# Designing an antibody against a Cytophagales SHSP domain

The starting design is an antibody Fv modelled against an SHSP domain-containing protein from Cytophagales. Its heavy chain (HC) makes most of the contact, largely along the target's strands, while its light chain (LC) rests on a neighbouring helix and loop. Nothing here is measured in a lab: both the structures and the effect of each swap are computed predictions.

Target: MPLIRQLQWDELDLLQGLEVIPTEYDDGAGVQYRVEKQGLVLLISLWPATGVVDVTLTHPAADAILLDLRVAVRGTVRYNNDKRGEYLEFPDCVLVSRLGLGEEEAAFSPNLAGRSMLVAVRPHVSIFFE

Starting design: VH: QVQLQESGPGLVKPSETLSLTCTVSGFSVKFYDLHWVRQAPGKGLEWLGVIVPKGGTAYNTPFTSRLTISVDTSKNQFSLKLSSVTAADTAVYYCARDENNPLAHWGQGTLVTVSS VL: EIVLTQSPDFQSVTPKEKVTITCRASQSVRSFLHWYQQKPDQSPKLLIKHASTLESGIPSRFSGSGSGTDFTLTINSLEAEDAATYYCQQSFKSPYTFGQGTKLEIK

Backbone model:
């Protein structure tokens, strides 16, 4: 089976879910959303060519990184508004080592089970895996 | 209290590289989007570029081949280098920090004159 | 790139009067439009963020309105210290762009 590299998103879905406009950087190789809410900073970096998303949660006043992870996202990011509230769903995510030595390719194997990563910024920043 | 201060030489010769440093206090450069903006004498404001947390950069189209923005987290500074300058690059240069996109905090500005 | 066009370029204004400055975007910027004041020999100062939100510490005589492509900065009851150049700026799409500026002078 070929590797599945299907990270896709609609910019309007991400605008609706994150309430901010991204910075496109490094000649378009990456896109970063920076959300500041209630003293926390959430960074979401997307690389469409590799299918990788970085999620970093920081507390700038404490000079602290609270969460810093990388996922391979195997599908289309969707904005949802249901009984769980408003959130972005990053489908079929597999955690990837930030060392990056071949594990990114393996993360796109169809034989690996993934989890949805749910990201909300309303009423506060929250991140869930299911 | 958030403060930003530009520093660097006020006179640069044509064809050389303009180099400026922004020293900040009251926040850490590693968590914020940090911008450079310039204003030629008697003219309007021109956005040059931004550096984001973890070091990604975006530059305004005319500057993509000449502009480098970088950060030094150990000194809590970020910098601008603009190569191959001409008289058209004479301007007041500002560093700024955004807050969810508006540029809420600005340095005082530093005039750089490009002249033989 | 998104071009912002301000009107007027220049206005001479009597104190206590209402001043209206407009900014038109070449394409929608939704609410990602901000207003700055710049006095001579000073750096720009943020007045209004996201079209209509007053920045902390800015007098309530300043207000902003609009969305999409048409935006307005209003100064109710102009004060002498409001003599300055005013800029709109969009942050919806890179590259960020500024309007050409509107210079206000006091008669």
């Amino acid at each position: 089976m070929p590797l599945i590299r299907q990270l896709q998103w609609d910019e309007l879905d991400l605008l609706q879910g994150l309430e901010v406009i991204p910075t496109e950087y490094d000649d378009g190789a990456g896109v970063q959303y920076r959300v500041e809410k209630q003293g926390l900073v959430l960074l979401i970096s997307l690389w469409p060519a590799t299918g990788v998303v970085d999620v970093t949660l920081t507390h700038p006043a404490a000079d602290a990184i609270l969460l810093d992870l990388r996922v391979a996202v195997r599908g289309t990011v969707r904005y949802n508004n249901d009984k769980r509230g408003e959130y972005l769903e990053f489908p079929d995510c597999v955690l990837v080592s930030r060392l990056g030595l071949g594990e990114e390719e393996a993360a796109f194997s169809p034989n690996l089970a993934g989890r949805s990563m749910l990201v909300a910024v309303r009423p506060h920043v929250s991140i869930f895996f299911e | 209290q958030v403060q930003l201060q530009e520093s660097g030489p006020g006179l640069v010769k044509p064809s050389e590289t303009l180099s400026l440093t922004c020293t900040v206090s009251g926040f850490s450069v590693k968590f914020y989007d940090l911008h450079w903006v310039r204003q030629a004498p008697g003219k309007g404001l021109e956005w040059l570029g931004v550096i984001v947390p973890k070091g990604g950069t975006a530059y305004n189209t005319p500057f993509t081949s000449r502009l480098t923005i970088s950060v030094d987290t150990s000194k809590n500074q970020f910098s601008l280098k603009l190569s191959s300058v001409t008289a058209a690059d004479t301007a007041v240069y500002y560093c700024a920090r955004d807050e969810n996109n508006p540029l809420a905090h600005w340095g005082q500005g530093t005039l750089v004159t490009v002249s033989s | 790139e998104i071009v912002l066009t301000q009107s007027p370029d220049f206005q001479s204004v009597t104190p206590k009067e209402k001043v209206t400055i407009t900014c038109r975007a070449s394409q929608s910027v939704r609410s990602f439009l901000h207003w700055y004041q710049q006095k001579p020999d000073q750096s720009p100062k943020l007045l209004i963020k996201h079209a209509s939100t007053l920045e902390s510490g800015i007098p309530s005589r300043f207000s902003g309105s609009g969305s999409g492509t048409d935006f307005t900065l209003t100064i109710n009851s102009l004060e002498a210290e409001d003599a300055a150049t005013y800029y709109c700026q969009q942050s919806f799409k890179s590259p960020y762009t500024f309007g050409q500026g509107t210079k206000l002078e006091i008669k």

Numbering is sequential along each chain. Antibody residues carry HC or LC, and unmarked residues belong to the target.

The first HC loop lies over Arg34, Thr58 and Pro60, with a salt bridge from HC Lys30 to Asp63. The second meets a surface that includes Tyr25, Gln32 and Asp68, and the third reaches Glu36. The LC covers Leu15 and Ile21. Each design below is built on the best so far, the incumbent, and compared with it.

1. What does HC p.Gly56Ile do to a glycine that only grazes Tyr25 and Asp26? Predicted affinity decreases, and the starting design stays. The complex is too uncertain to read contacts from, but a branched side chain may crowd the loop or resist a backbone shape that glycine adopts easily.

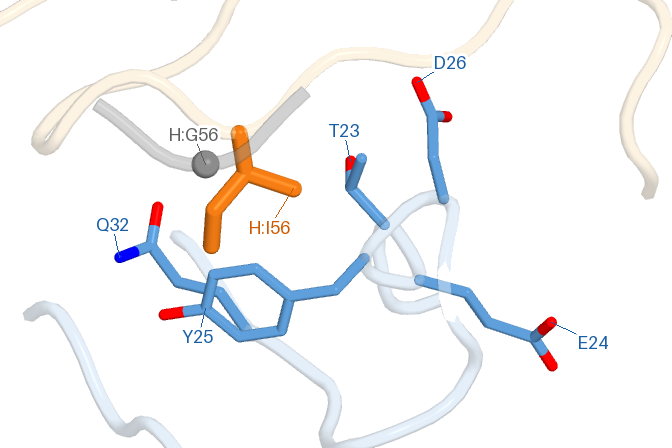
HC p.Gly56Ile near Tyr25 and Asp26, with the old residue in gray, the new one in orange and target residues in blue. Dashes in these pictures mark polar contacts in a single prediction; the text counts only contacts that most of the models share.

2. HC Asn100 hydrogen-bonds to the backbone of Glu36, so what follows from HC p.Asn100Gly? The design ranks lower and is dropped. No reliable placement emerges. Glycine has no side chain to offer a hydrogen bond, and it may also loosen the loop.

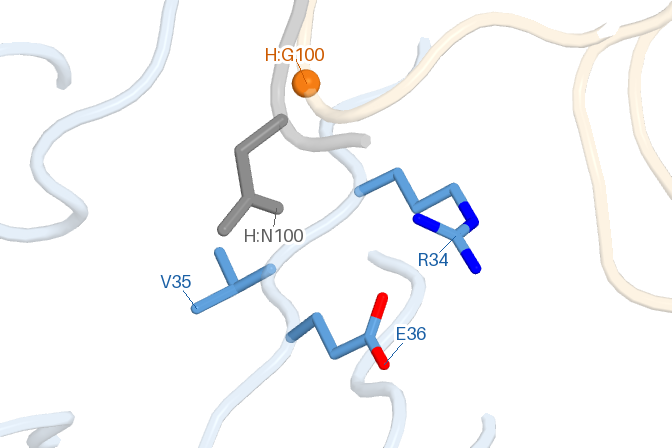
HC p.Asn100Gly beside Arg34, Val35 and Glu36.

3. How does HC p.Pro53Ile fare, given that the proline rests against Leu43 and its backbone hydrogen-bonds to Gln32? The calculation disfavors it and yields no trustworthy arrangement. Isoleucine is hydrophobic too, so the missing ingredient may be the proline ring's hold on the loop's shape.

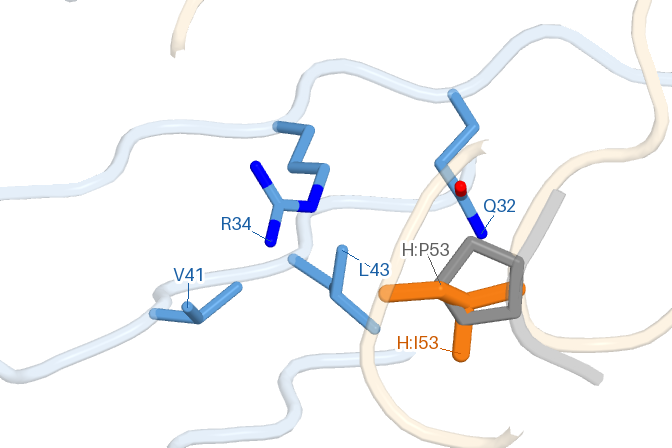
HC p.Pro53Ile with Gln32, Arg34, Val41 and Leu43.

4. What happens when HC p.Asp33Asn removes a charge at the fringe of Thr23, Gln32 and Arg34? Predicted affinity increases sharply, and this design becomes the incumbent. The asparagine touches the same residues just as lightly, so contacts do not explain the gain. Perhaps a neutral amide is easier to shield from water than a carboxylate that forms no steady salt bridge with Arg34.

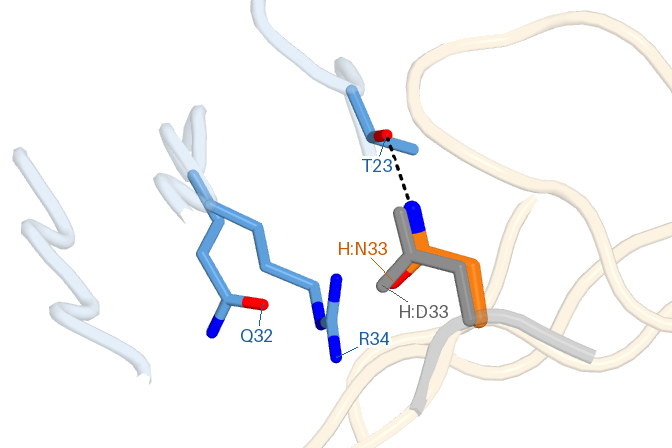
HC p.Asp33Asn next to Thr23, Gln32 and Arg34.

5. Does HC p.Ala58Ser matter, at an alanine that brushes Glu24 and Tyr25? The ranking is essentially unchanged, and the swap is not kept. The serine does hydrogen-bond to the backbone of Glu24, but that bond may only repay the cost of taking its hydroxyl out of water.

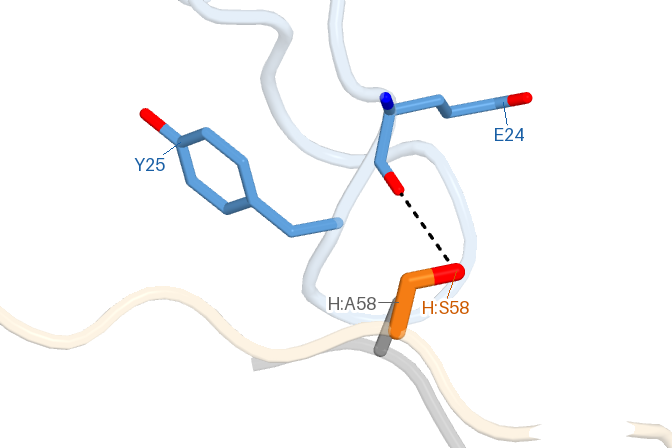
HC p.Ala58Ser alongside Glu24 and Tyr25.

6. HC Phe31 lies against Thr58, Pro60 and Asp63 and makes a backbone hydrogen bond to Arg34, so what comes of HC p.Phe31Asp? This design is expected to be a much weaker binder. Its contacts cannot be read with confidence. The swap probably gives up broad nonpolar packing while placing a negative charge near Asp63.

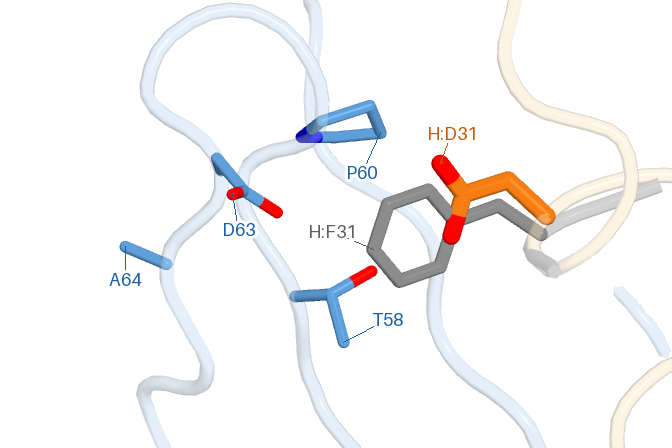
HC p.Phe31Asp with Thr58, Pro60, Asp63 and Ala64.

7. What about HC p.Val52Gln, where the valine nestles among Thr23, Tyr25 and Gln32? It ranks far lower than the incumbent. The glutamine keeps touching Thr23 and Gln32 and adds a hydrogen bond to Thr23, but it leaves Tyr25, and the backbone bond between HC Thr57 and Asp26 disappears. New packing by HC Asn100 and LC Phe32 does not compensate. A compact, nonpolar residue seems to seat this loop better.

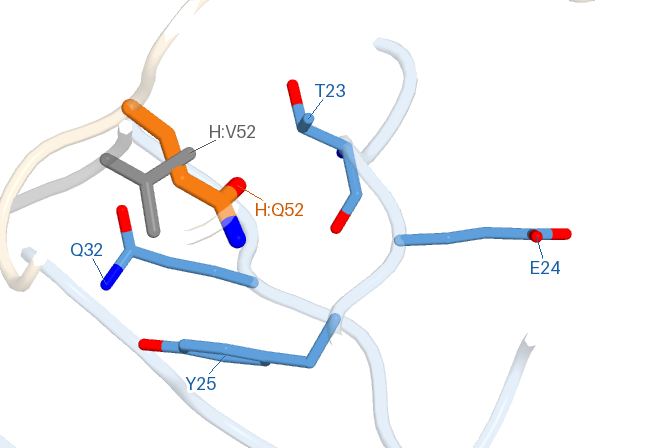
HC p.Val52Gln among Thr23, Glu24, Tyr25 and Gln32.

8. In the incumbent, HC Asn100 leans on Val20, so how does HC p.Asn100Phe compare? Predicted affinity is far lower, and the antibody has no dependable position on the target. The ring may be too large for the space. Since glycine also loses here, the site appears to suit a modest polar side chain.

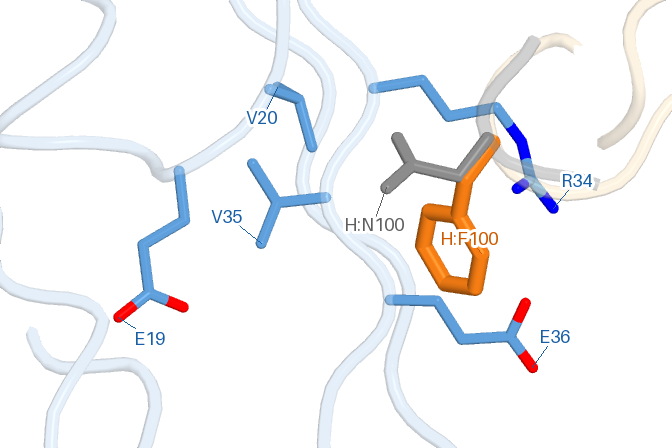
HC p.Asn100Phe near Glu19, Val20, Arg34 and Glu36.

9. What is the effect of HC's partner chain taking LC p.Tyr96Trp, at a tyrosine that scarcely reaches Thr23? The calculation favors it, and it joins HC p.Asp33Asn in the incumbent. The tryptophan has no consistent target contact in this model, so the cause is unclear. Its larger ring might support the loops where HC and LC meet.

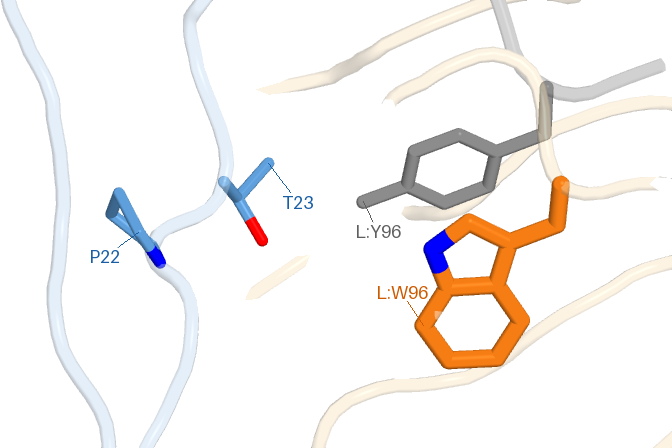
LC p.Tyr96Trp with Pro22 and Thr23.

10. How does HC p.Asp98Ile / LC p.Phe32Tyr / LC p.Ser91Glu turn out? Beforehand, HC Asp98 has no lasting target contact, LC Phe32 covers Leu15 and Ile21, and LC Ser91 skims Ile21. Predicted affinity decreases steeply, and all three swaps are discarded. The isoleucine meets Arg34, the tyrosine keeps only Ile21, and the glutamate stays marginal. Elsewhere, HC Val52 gains Tyr25, but HC Pro53 and HC Lys54 lose packing against Arg34 and Thr56 respectively, and HC Tyr59 loses a backbone bond to Asp26. A new charge beside nonpolar Ile21 could contribute, though no single swap can be blamed.

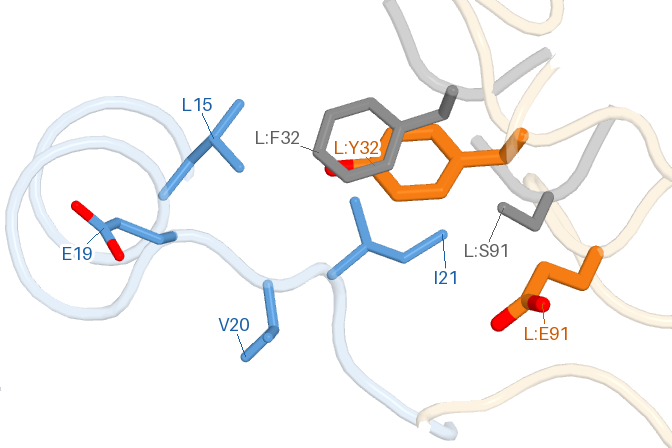
LC p.Phe32Tyr / LC p.Ser91Glu near Leu15, Glu19, Val20 and Ile21.

11. Where does HC p.Ala58Ser / LC p.Arg30Ser / LC p.Ser91Gln land? The alanine lightly touches Thr23, Glu24 and Asp26, the arginine lies on Leu15, and LC Ser91 skims Ile21. The design ranks higher, and all three swaps carry forward. HC Ser58 hydrogen-bonds to the Glu24 backbone, LC Ser30 leaves the target, and LC Gln91 stays at the edge of Ile21. Meanwhile HC Asn33 settles against Arg34, and HC Asn101 gains Val20 and a hydrogen bond to the Ile21 backbone, while HC Thr57 and HC Tyr59 release Asp26. The gain may reflect a small reseating of the antibody. The credit belongs to the group, especially as HC p.Ala58Ser alone is neutral in design 5.

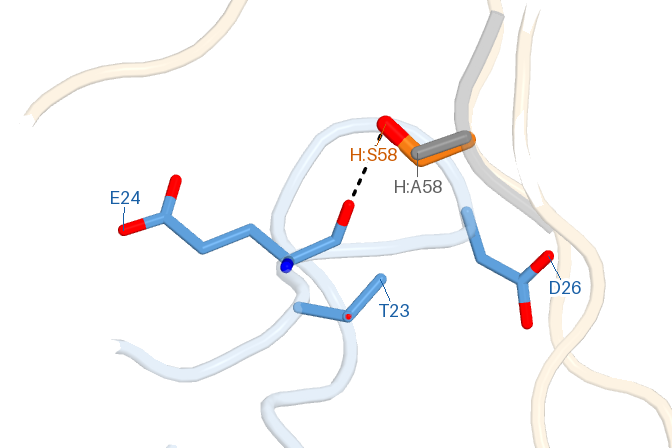
HC p.Ala58Ser beside Thr23, Glu24 and Asp26.

12. With HC Asn33 now against Arg34, what does the reverse swap, HC p.Asn33Asp, bring? Predicted affinity is lower, so the asparagine stays. The aspartate only grazes Thr23 and Arg34, and HC Asn101 slips off Val20. Together with design 4, this suggests that the position prefers a neutral residue despite the arginine nearby.

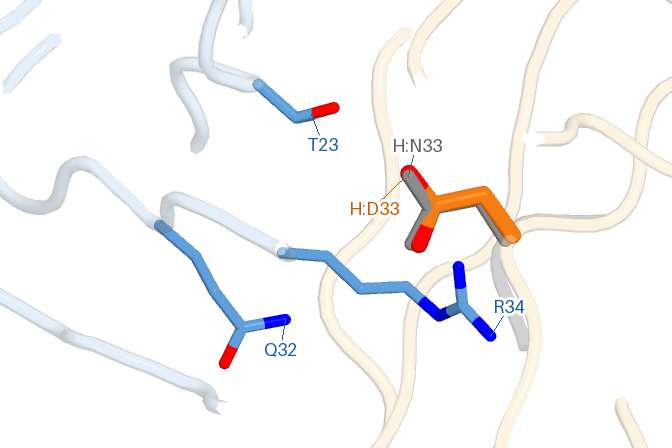
HC p.Asn33Asp next to Thr23, Gln32 and Arg34.

13. HC Lys54 forms a salt bridge with Asp68 and a hydrogen bond with Thr56, close to the like charge of Arg98, so what does HC p.Lys54Arg change? The two designs rank about level, and the lysine is retained. Arginine preserves the salt bridge and remains near Arg98, but drops the bond to Thr56. The shared positive charge may matter more than that bond.

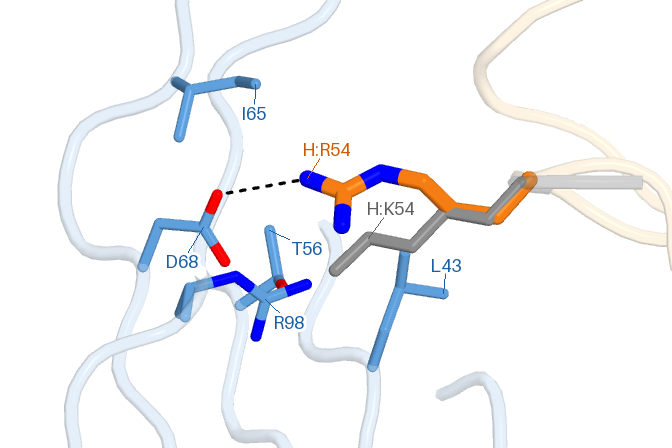
HC p.Lys54Arg with Thr56, Asp68 and Arg98.

14. What results from HC p.Asn101Leu, where the asparagine sits against Val20 and Ile21 and hydrogen-bonds to the latter's backbone? The calculation strongly disfavors it. Leucine keeps only the packing against Ile21. HC Asn33 and HC Pro53 also lose Arg34 and HC Asn100 loses Val20, although HC Thr57 regains Asp26. Even among nonpolar side chains, the target's backbone seems to need a polar partner.

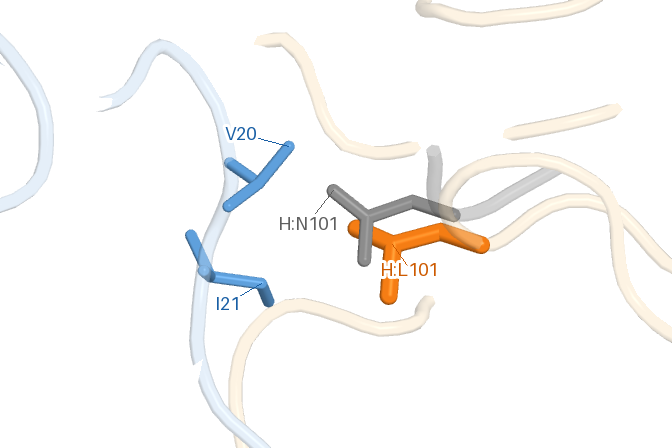
HC p.Asn101Leu beside Val20 and Ile21.

15. How does LC p.Phe32Arg play out, replacing a ring that covers Leu15 and Ile21? Predicted affinity holds about steady, and the incumbent stands. The arginine contacts both residues and hydrogen-bonds to the Glu19 backbone, while LC Phe92 shifts from Ile21 to Leu12 and HC Asn100 loses packing against Glu36. Arginine's long carbon stem probably stands in for the ring, with gains and losses roughly cancelling.

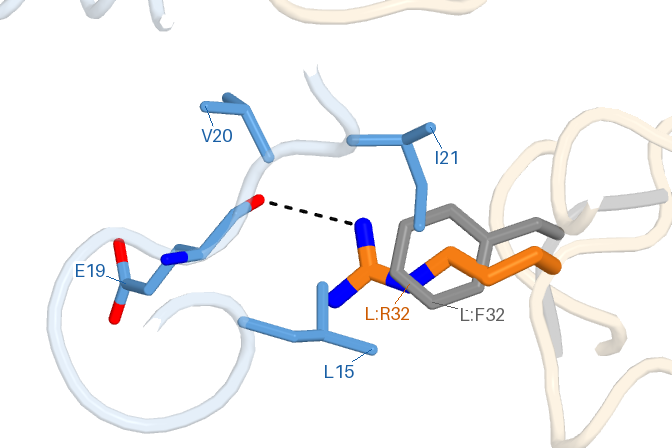
LC p.Phe32Arg among Leu15, Glu19, Val20 and Ile21.

16. What does HC p.Phe31Met do where the ring spans Thr58, Pro60 and Asp63 and the backbone bonds to Arg34? The design is expected to be a weaker binder and is set aside. Methionine keeps the backbone bond and Thr58 but gives up Pro60 and Asp63, and HC Asn33 loses Arg34. Given the aspartate result in design 6, this patch appears to reward a broad, flat ring as well as nonpolar character.

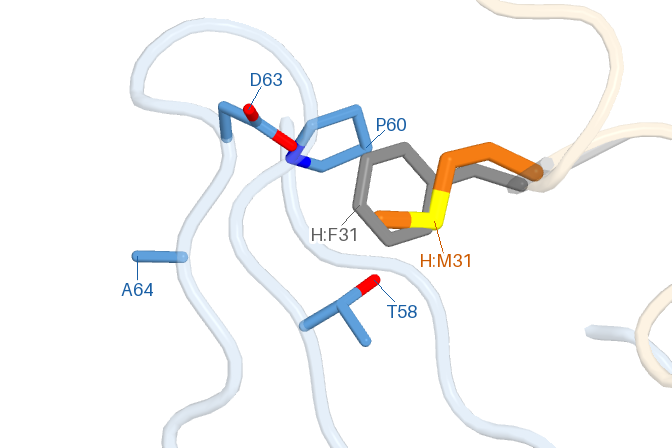
HC p.Phe31Met with Thr58, Pro60, Asp63 and Ala64.

The best overall is design 11, which carries HC p.Asp33Asn / HC p.Ala58Ser / LC p.Arg30Ser / LC p.Ser91Gln / LC p.Tyr96Trp. Its predicted affinity is far higher than that of the starting design, and its interface is modelled with confidence.

Final design: VH: QVQLQESGPGLVKPSETLSLTCTVSGFSVKFYNLHWVRQAPGKGLEWLGVIVPKGGTSYNTPFTSRLTISVDTSKNQFSLKLSSVTAADTAVYYCARDENNPLAHWGQGTLVTVSS VL: EIVLTQSPDFQSVTPKEKVTITCRASQSVSSFLHWYQQKPDQSPKLLIKHASTLESGIPSRFSGSGSGTDFTLTINSLEAEDAATYYCQQQFKSPWTFGQGTKLEIK

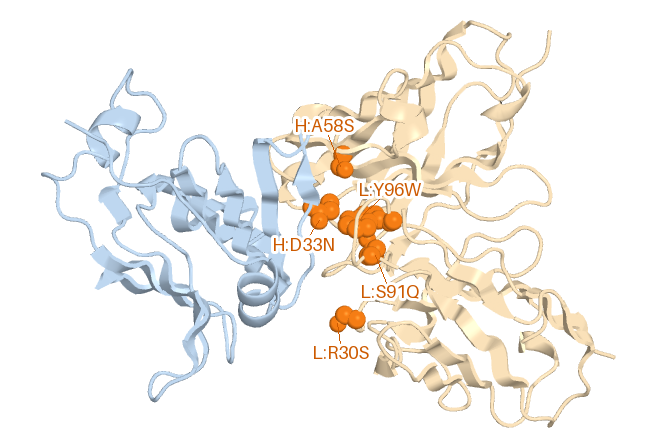
The final complex, with the target in pale blue, the antibody in pale orange and side chains that differ from the start as orange spheres.

Against this target, the predictions favor an interface carried mainly by the HC. It has an aromatic ring at HC 31 over Thr58 and Pro60, a compact nonpolar residue at HC 52 against Tyr25, proline at HC 53 and glycine at HC 56. Positive charges at HC 30 and HC 54 meet Asp63 and Asp68. The former is never varied, and the latter accepts lysine or arginine. Asparagine is preferred at HC 33 beside Arg34, and at HC 100 and HC 101, where it bonds to the backbones of Glu36 and Ile21.

On the LC, the predictions favor tryptophan at LC 96, which reaches Ile21 in the final model, and accept either phenylalanine or arginine at LC 32 across Leu15 and Ile21. Serines at HC 58 and LC 30 with glutamine at LC 91 are supported only as a set. The calculation argues against aspartate at HC 31 or HC 33, methionine at HC 31, glutamine at HC 52, isoleucine at HC 53 or HC 56, and trading the backbone-bonding asparagines for residues whose side chains cannot make those bonds.